Student: The target is a DUF2787 family protein from Gammaproteobacteria.

Target sequence: MKLLLNPTPFKLSPKFIIHLQQAIGNEEFDCEASSITLNFRDSSYSSEAGGYHPVEILLCKSGNQDKWSISYITDFAYYGFPYAELVKELDFDIEHFIFTTPYSKPMHINHESVKDMFNLWQRNFLTYLEFDAYDQVEVSAS

Starting minibinder: MSKKEKLLKGLEALKEHFEEEAEEEGDEDAKEDAKKLEEIIKAYKEGKISPQEALAKLIEEVPDSKTAFLIIFQLSQSGYSPAEALEN

Tutor: All the structures and binding effects here come from computation rather than measurement.

Student: What happens when the binder takes E20F and F73Y?

Tutor: The variant is far inferior to the start by the score, and it has no reliable predicted placement on the target. Binder E20, in helix 1, forms salt bridges with target K11 and R123, which phenylalanine cannot do. Binder F73, in helix 4, nestles among target E89, L90, M117, L120 and W121. Tyrosine may bury a hydroxyl in that mostly oily pocket, but either edit could be responsible.

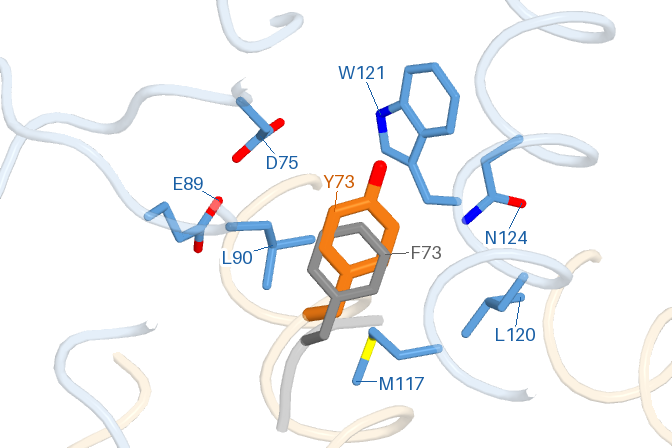
Binder edit F73Y is shown near target L90, M117, L120 and W121, with the old side chain gray, the new one orange and target residues blue. Each close-up shows one of several predicted models, with close polar atoms joined by dashes; the description keeps to bonds found in a majority of the models.

Student: What about F69K with Q77L?

Tutor: By the score, this is far inferior to the start, with no dependable binding geometry. Both edits are in binder helix 4. F69 rests against target S104 and M107, where lysine would introduce a charge. Binder Q77 hydrogen-bonds to target H53, D75 and Y128, and leucine has no polar group to offer them.

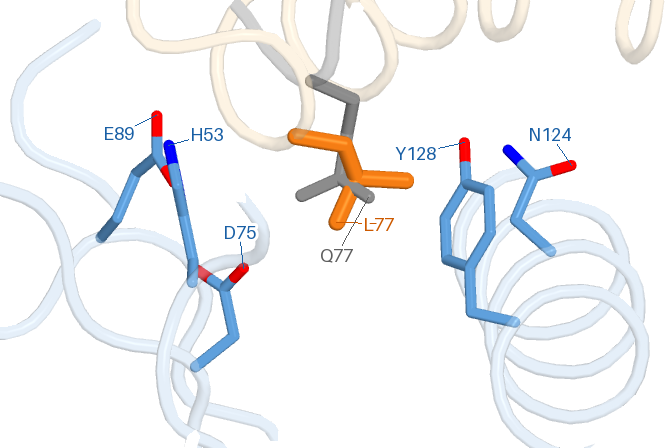
Binder edit Q77L is shown with target H53, D75 and Y128.

Student: And L14F with F69L?

Tutor: That pair is also far inferior by the score, and its placement is uncertain. Binder L14, in helix 1, touches target L120, while binder F69 meets target S104 and M107. Both positions stay hydrophobic, so the trouble may be shape, with one side chain growing and the other shrinking.

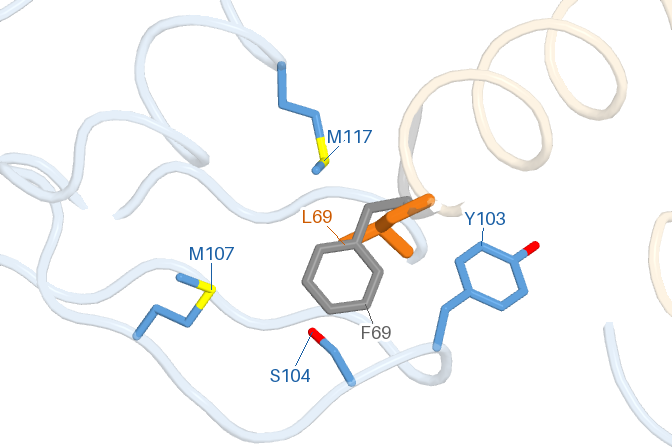
Binder edit F69L is shown with target Y103, S104, M107 and M117.

Student: How do H17W, F69R and N88Q fare?

Tutor: They are far inferior by the score, leaving no trustworthy model of the complex. Binder H17, in helix 1, lies against target D116, and tryptophan needs more room. Arginine at binder 69 brings a charge toward target M107, as lysine does. Binder N88, at the chain's end, has no lasting contact to lose.

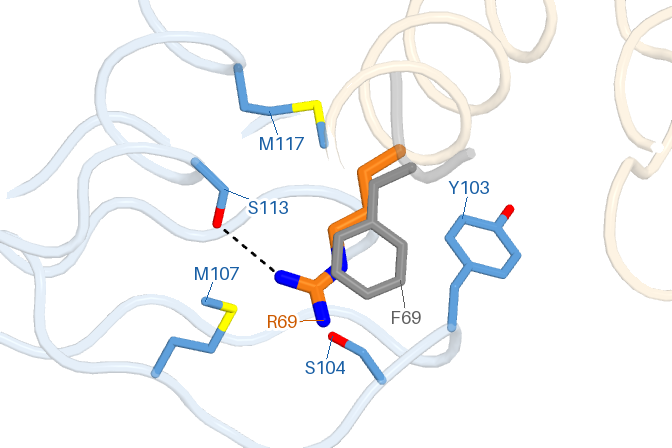
Binder edit F69R is shown with target Y103, S104, M107 and M117.

Student: Suppose the edits are S65T, F69L and A85V.

Tutor: This variant is superior to the start by the score and becomes the current lead, with all three edits carried forward. Binder L69 leans on target Y103 and S104, whereas F69 meets S104 and M107. Binder 65, in a loop, and 85, in helix 5, make no persistent target contact before or after. No edit can take sole credit, but leucine is evidently acceptable at 69, which casts suspicion on L14F in the earlier pair.

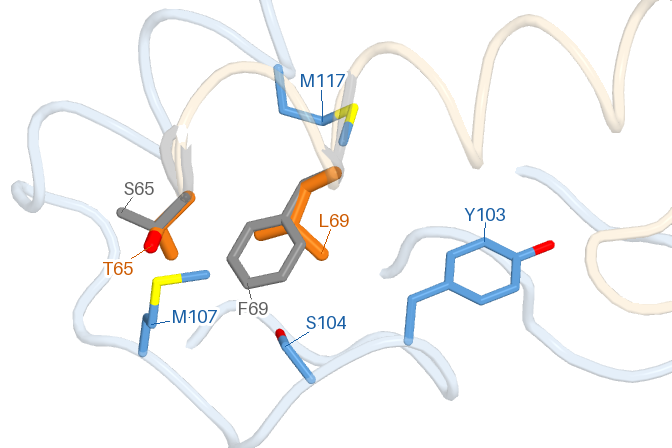
Binder edits F69L and S65T are shown with target Y103, S104, M107 and M117.

Student: What do K6R, F73L and Q74I do to the current lead?

Tutor: They make it far inferior by the score, and no convincing pose emerges. Binder K6, in helix 1, only grazes target G50 and G51. Leucine at binder 73 would fill less of the pocket around target W121. Binder Q74, in helix 4, touches target L120 and hydrogen-bonds to N124, a bond that isoleucine's side chain cannot make.

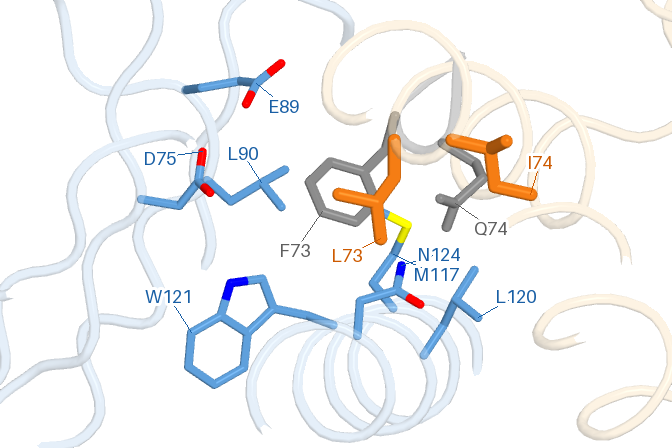
Binder edits F73L and Q74I are shown with target L90, L120, W121 and N124.

Student: How about E16K and L70A?

Tutor: The result is far inferior to the current lead by the score, with its docking unresolved. Binder E16, in helix 1, forms a salt bridge with target R123, so lysine would turn attraction into repulsion. Binder L70, in helix 4, covers target D116, M117 and L120, and alanine probably leaves a gap.

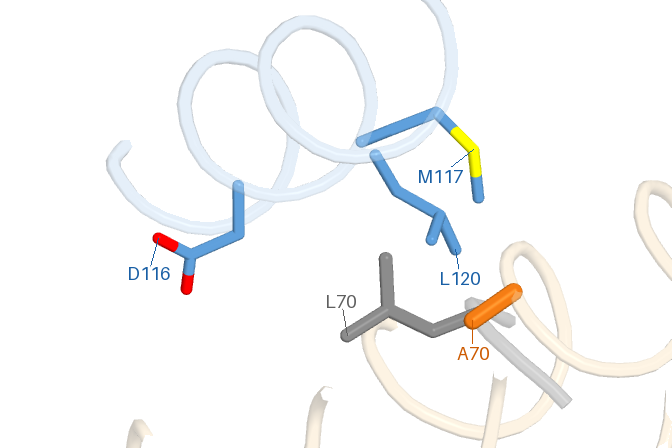
Binder edit L70A is shown with target D116, M117 and L120.

Student: What comes of K9Q with F73G?

Tutor: By the score it is far inferior, and the prediction cannot place it securely. Binder K9, in helix 1, lies against target F131, a contact glutamine might partly keep. Glycine at binder 73 seems more disruptive, since it would empty the pocket around target W121 and tends to loosen helices.

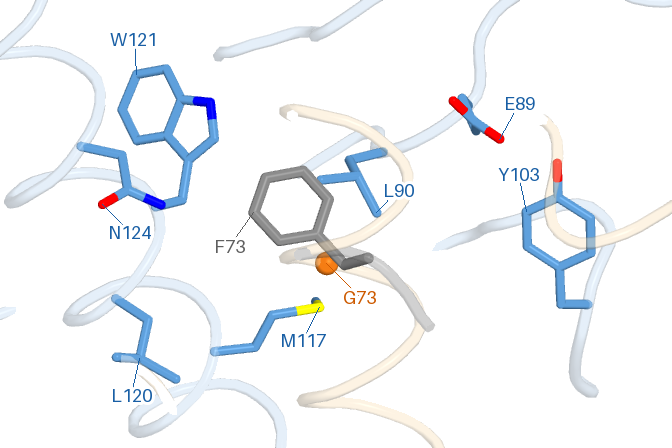
Binder edit F73G is shown with target L90, M117, L120 and W121.

Student: And L69F together with Q77V?

Tutor: This variant is far inferior to the current lead by the score and lacks a credible pose. Binder L69 sits against target Y103 and S104, but phenylalanine merely restores the starting residue. That makes Q77V the likelier cause, because valine cannot keep the hydrogen bonds to target H53, D75 and Y128.

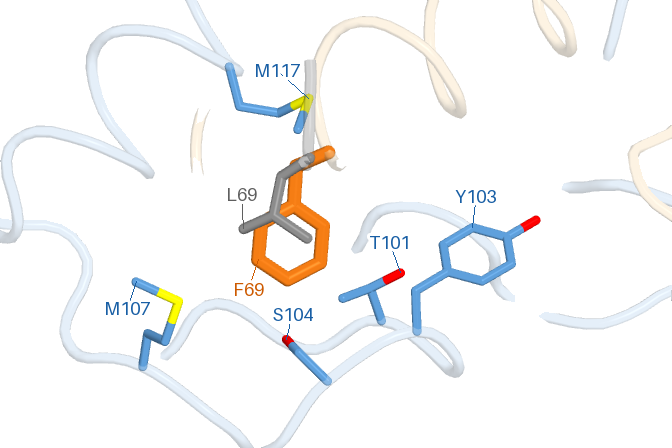
Binder edit L69F is shown with target Y103, S104, M107 and M117.

Student: What about Q52D and F73K?

Tutor: The pair is far inferior by the score, with no settled position on the target. Binder Q52, in helix 3, makes no regular target contact. Lysine at binder 73 would put a charge among target L90, M117 and W121, a burial cost that nearby target E89 may not repay.

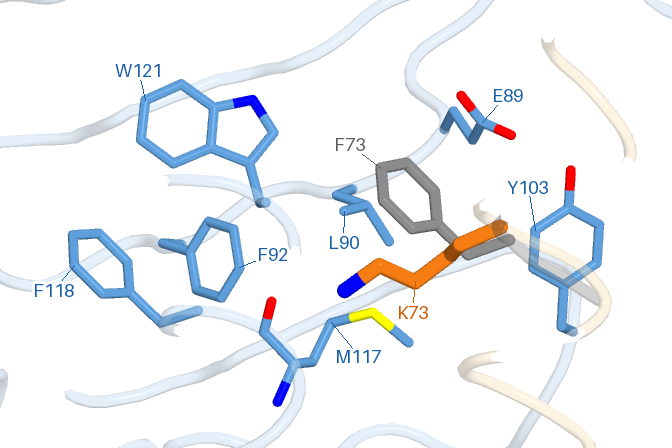
Binder edit F73K, laid onto the earlier design's pose, is shown with target E89, L90, M117 and W121.

Student: What if F73L is paired with Q77L?

Tutor: That is far inferior by the score too, and the bound arrangement is unclear. The binder gives up both the ring that fills the pocket by target W121 and the amide that bonds to target H53, D75 and Y128. Preserving hydrophobicity at one site and adding it at the other is apparently no substitute.

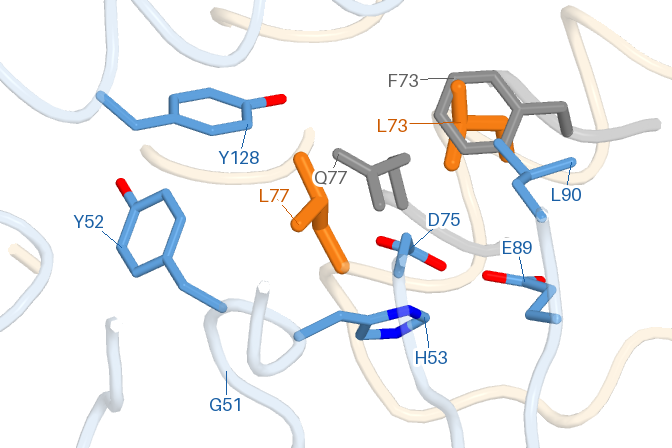
Binder edits F73L and Q77L are shown with target H53, D75, L90 and Y128.

Student: How does the combination of K66R, S76A and Q77F do?

Tutor: It is far inferior to the current lead by the score, without a reliable pose. Binder K66, in a loop, forms a salt bridge with target D116, which arginine could in principle retain. Binder S76, in helix 4, hydrogen-bonds to target E89 and, through backbone, to H53. Alanine removes its hydroxyl while phenylalanine removes the amide of binder Q77, probably stranding the target's polar groups.

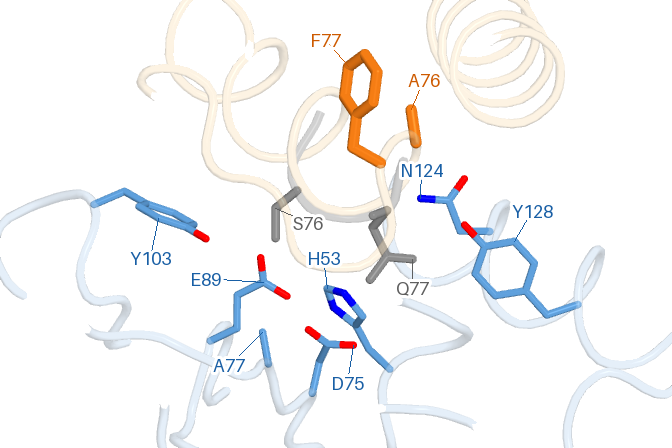
Binder edits Q77F and S76A, laid onto the earlier design's pose, are shown with target H53, D75, E89 and Y128.

Student: And E20P with L70F?

Tutor: By the score, the variant is far inferior, and where it would sit is uncertain. Proline removes binder E20's salt bridge to target R123 and may kink helix 1. Phenylalanine at binder 70 may be too bulky for leucine's place against target D116, M117 and L120.

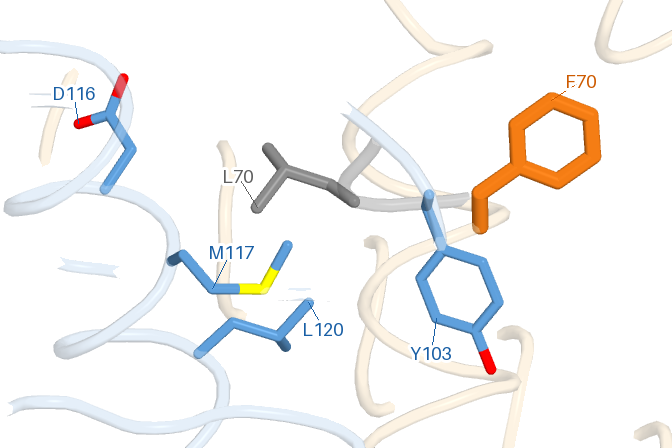
Binder edit L70F, laid onto the earlier design's pose, is shown with target D116, M117 and L120.

Student: What do K9V, E20D and Q74R give?

Tutor: They give a variant far inferior by the score, with no believable docking. Valine may fall short of target F131, which binder K9 reaches. Aspartate keeps binder E20's charge but has less reach toward target R123. Arginine would crowd the spot where binder Q74 meets target L120 and N124. These possible costs cannot be separated.

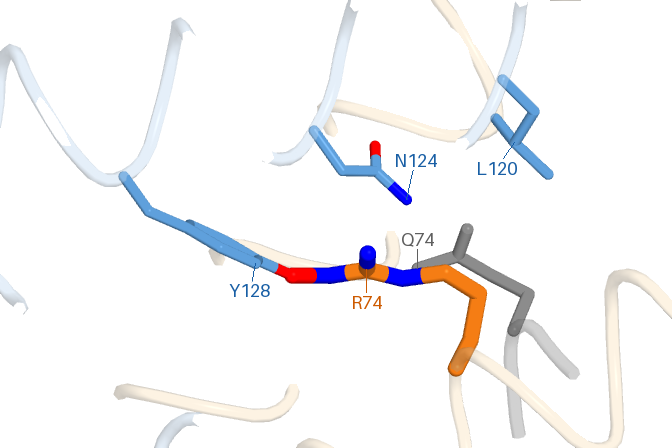
Binder edit Q74R is shown with target L120, N124 and Y128.

Student: What happens with E21D and L75I?

Tutor: This variant is far superior by the score and becomes the current lead, keeping both edits. Binder 21, in helix 1, remains a negative charge near the negative target D116. Binder 75, in helix 4, has no sustained target contact as either residue. Elsewhere, binder L14 regains its contact with target L120, while binder Q74 stops pressing on L120. The helices may settle differently, but the contacts do not explain so large a gain.

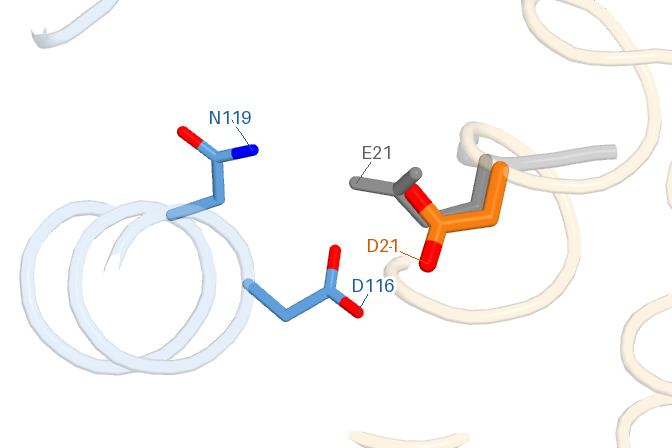
Binder edit E21D is shown with target D116 and N119.

Student: How about E16Y, E20R and E24Q?

Tutor: Against the current lead they are far inferior by the score, and no firm pose is predicted. Along binder helix 1, E16 pairs with target R123, E20 with target K11 and R123, and E24 with target K11. The edits remove all those negative charges and add a positive one, which probably repels this basic patch.

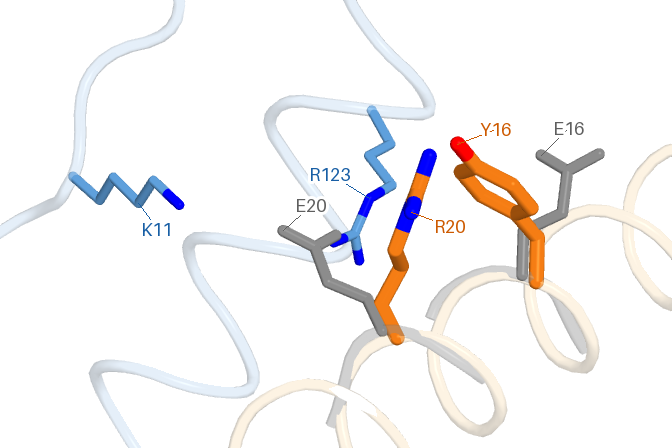
Binder edits E20R and E16Y are shown with target K11 and R123.

Student: And D21E with I59V?

Tutor: The variant is superior by the score, so it becomes the current lead with both edits. Binder 21 returns to glutamate, still near the matching charge of target D116. Binder 59, in helix 3, stays clear of the interface, and binder H17 loses a contact with target L120. These contacts offer no clear explanation. The reversal does suggest that aspartate at 21 is unnecessary, leaving L75I and I59V as the net change over the two gains.

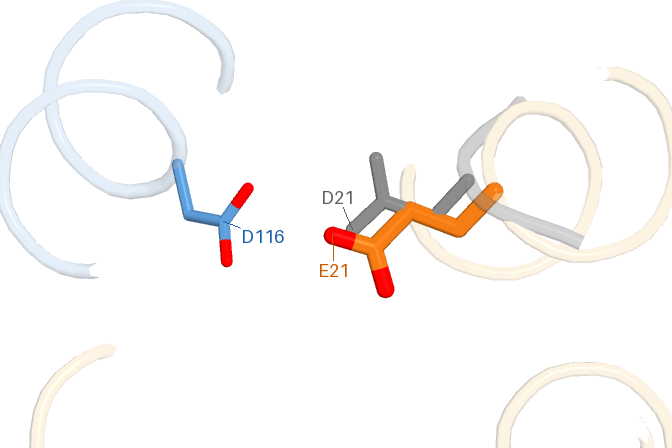
Binder edit D21E is shown with target D116.

Student: What about M1V and L70Y?

Tutor: By the score they are far inferior to the current lead, with the placement in doubt. Binder M1, at the flexible start of the chain, touches target Y52, Y128 and F131 and makes a backbone hydrogen bond with Y52. Valine has less reach across those rings. Tyrosine at binder 70, like phenylalanine, may crowd target M117 and L120.

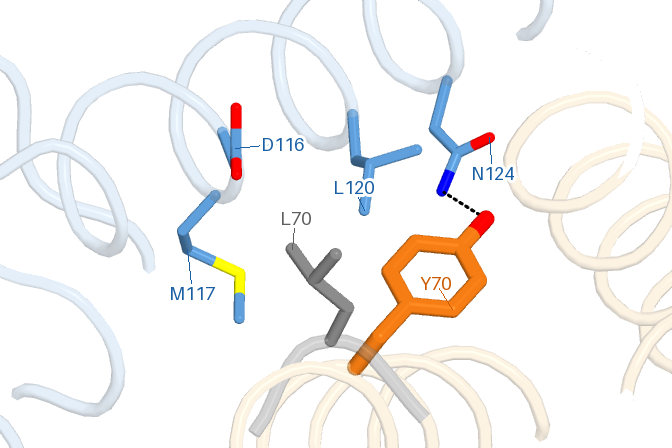
Binder edit L70Y is shown with target D116, M117 and L120.

Student: How do L14D and E21R turn out?

Tutor: They are far inferior by the score and yield no dependable complex. Arginine at binder 21 might attract target D116, but aspartate at binder 14 puts a charge against the hydrophobic target L120. That could mask any benefit, so the value of arginine alone stays unknown.

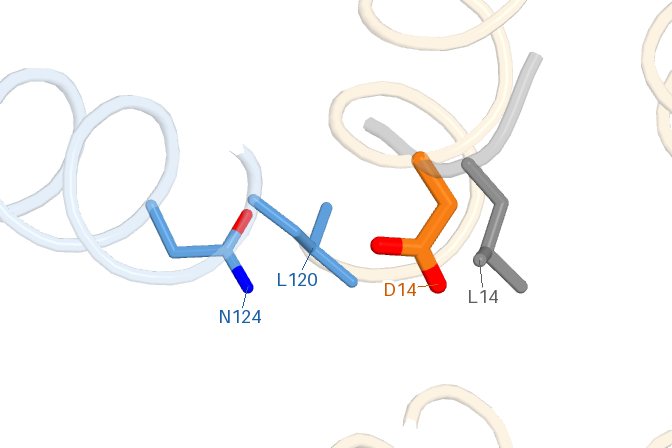
Binder edit L14D is shown with target L120 and N124.

Student: Which design is best overall?

Tutor: The one reached with D21E and I59V, which is far superior to the start by the score and has a confidently predicted interface. It carries I59V, S65T, F69L, L75I and A85V, and of those positions only 69 steadily touches the target.

Final sequence: MSKKEKLLKGLEALKEHFEEEAEEEGDEDAKEDAKKLEEIIKAYKEGKISPQEALAKLVEEVPDTKTALLIIFQISQSGYSPAEVLEN

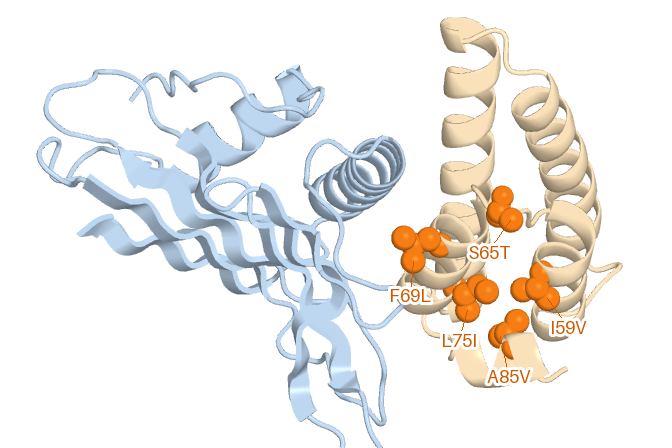
The whole final complex is shown with the target pale blue, the binder pale orange and the side chains that differ from the start as orange spheres.

Student: So what does this target want from a binder?

Tutor: Every variant combines edits, so preferences at single positions are inferences. The predictions favor a hydrophobic center on binder helix 4: F73 in the pocket of target L90, M117, L120 and W121, L70 against target M117 and L120, and L69 and I72 by target Y103. Beside it they favor hydrogen-bonding side chains, with binder Q74 facing target N124, S76 facing target E89, and Q77 facing target H53, D75 and Y128.

On binder helix 1, they favor leucine at 14 against target L120, and glutamates at 16, 20 and 24 facing target K11 and R123. Binder M1, K6 and K9 cover the region of target Y52 and F131.

They disfavor replacing binder F73, resizing L14 or L70, putting charge at 14 or 69, making 77 hydrophobic, and stripping the acidic face of helix 1. The predicted gains come with conservative edits, mostly away from direct contact, that leave this interface largely intact.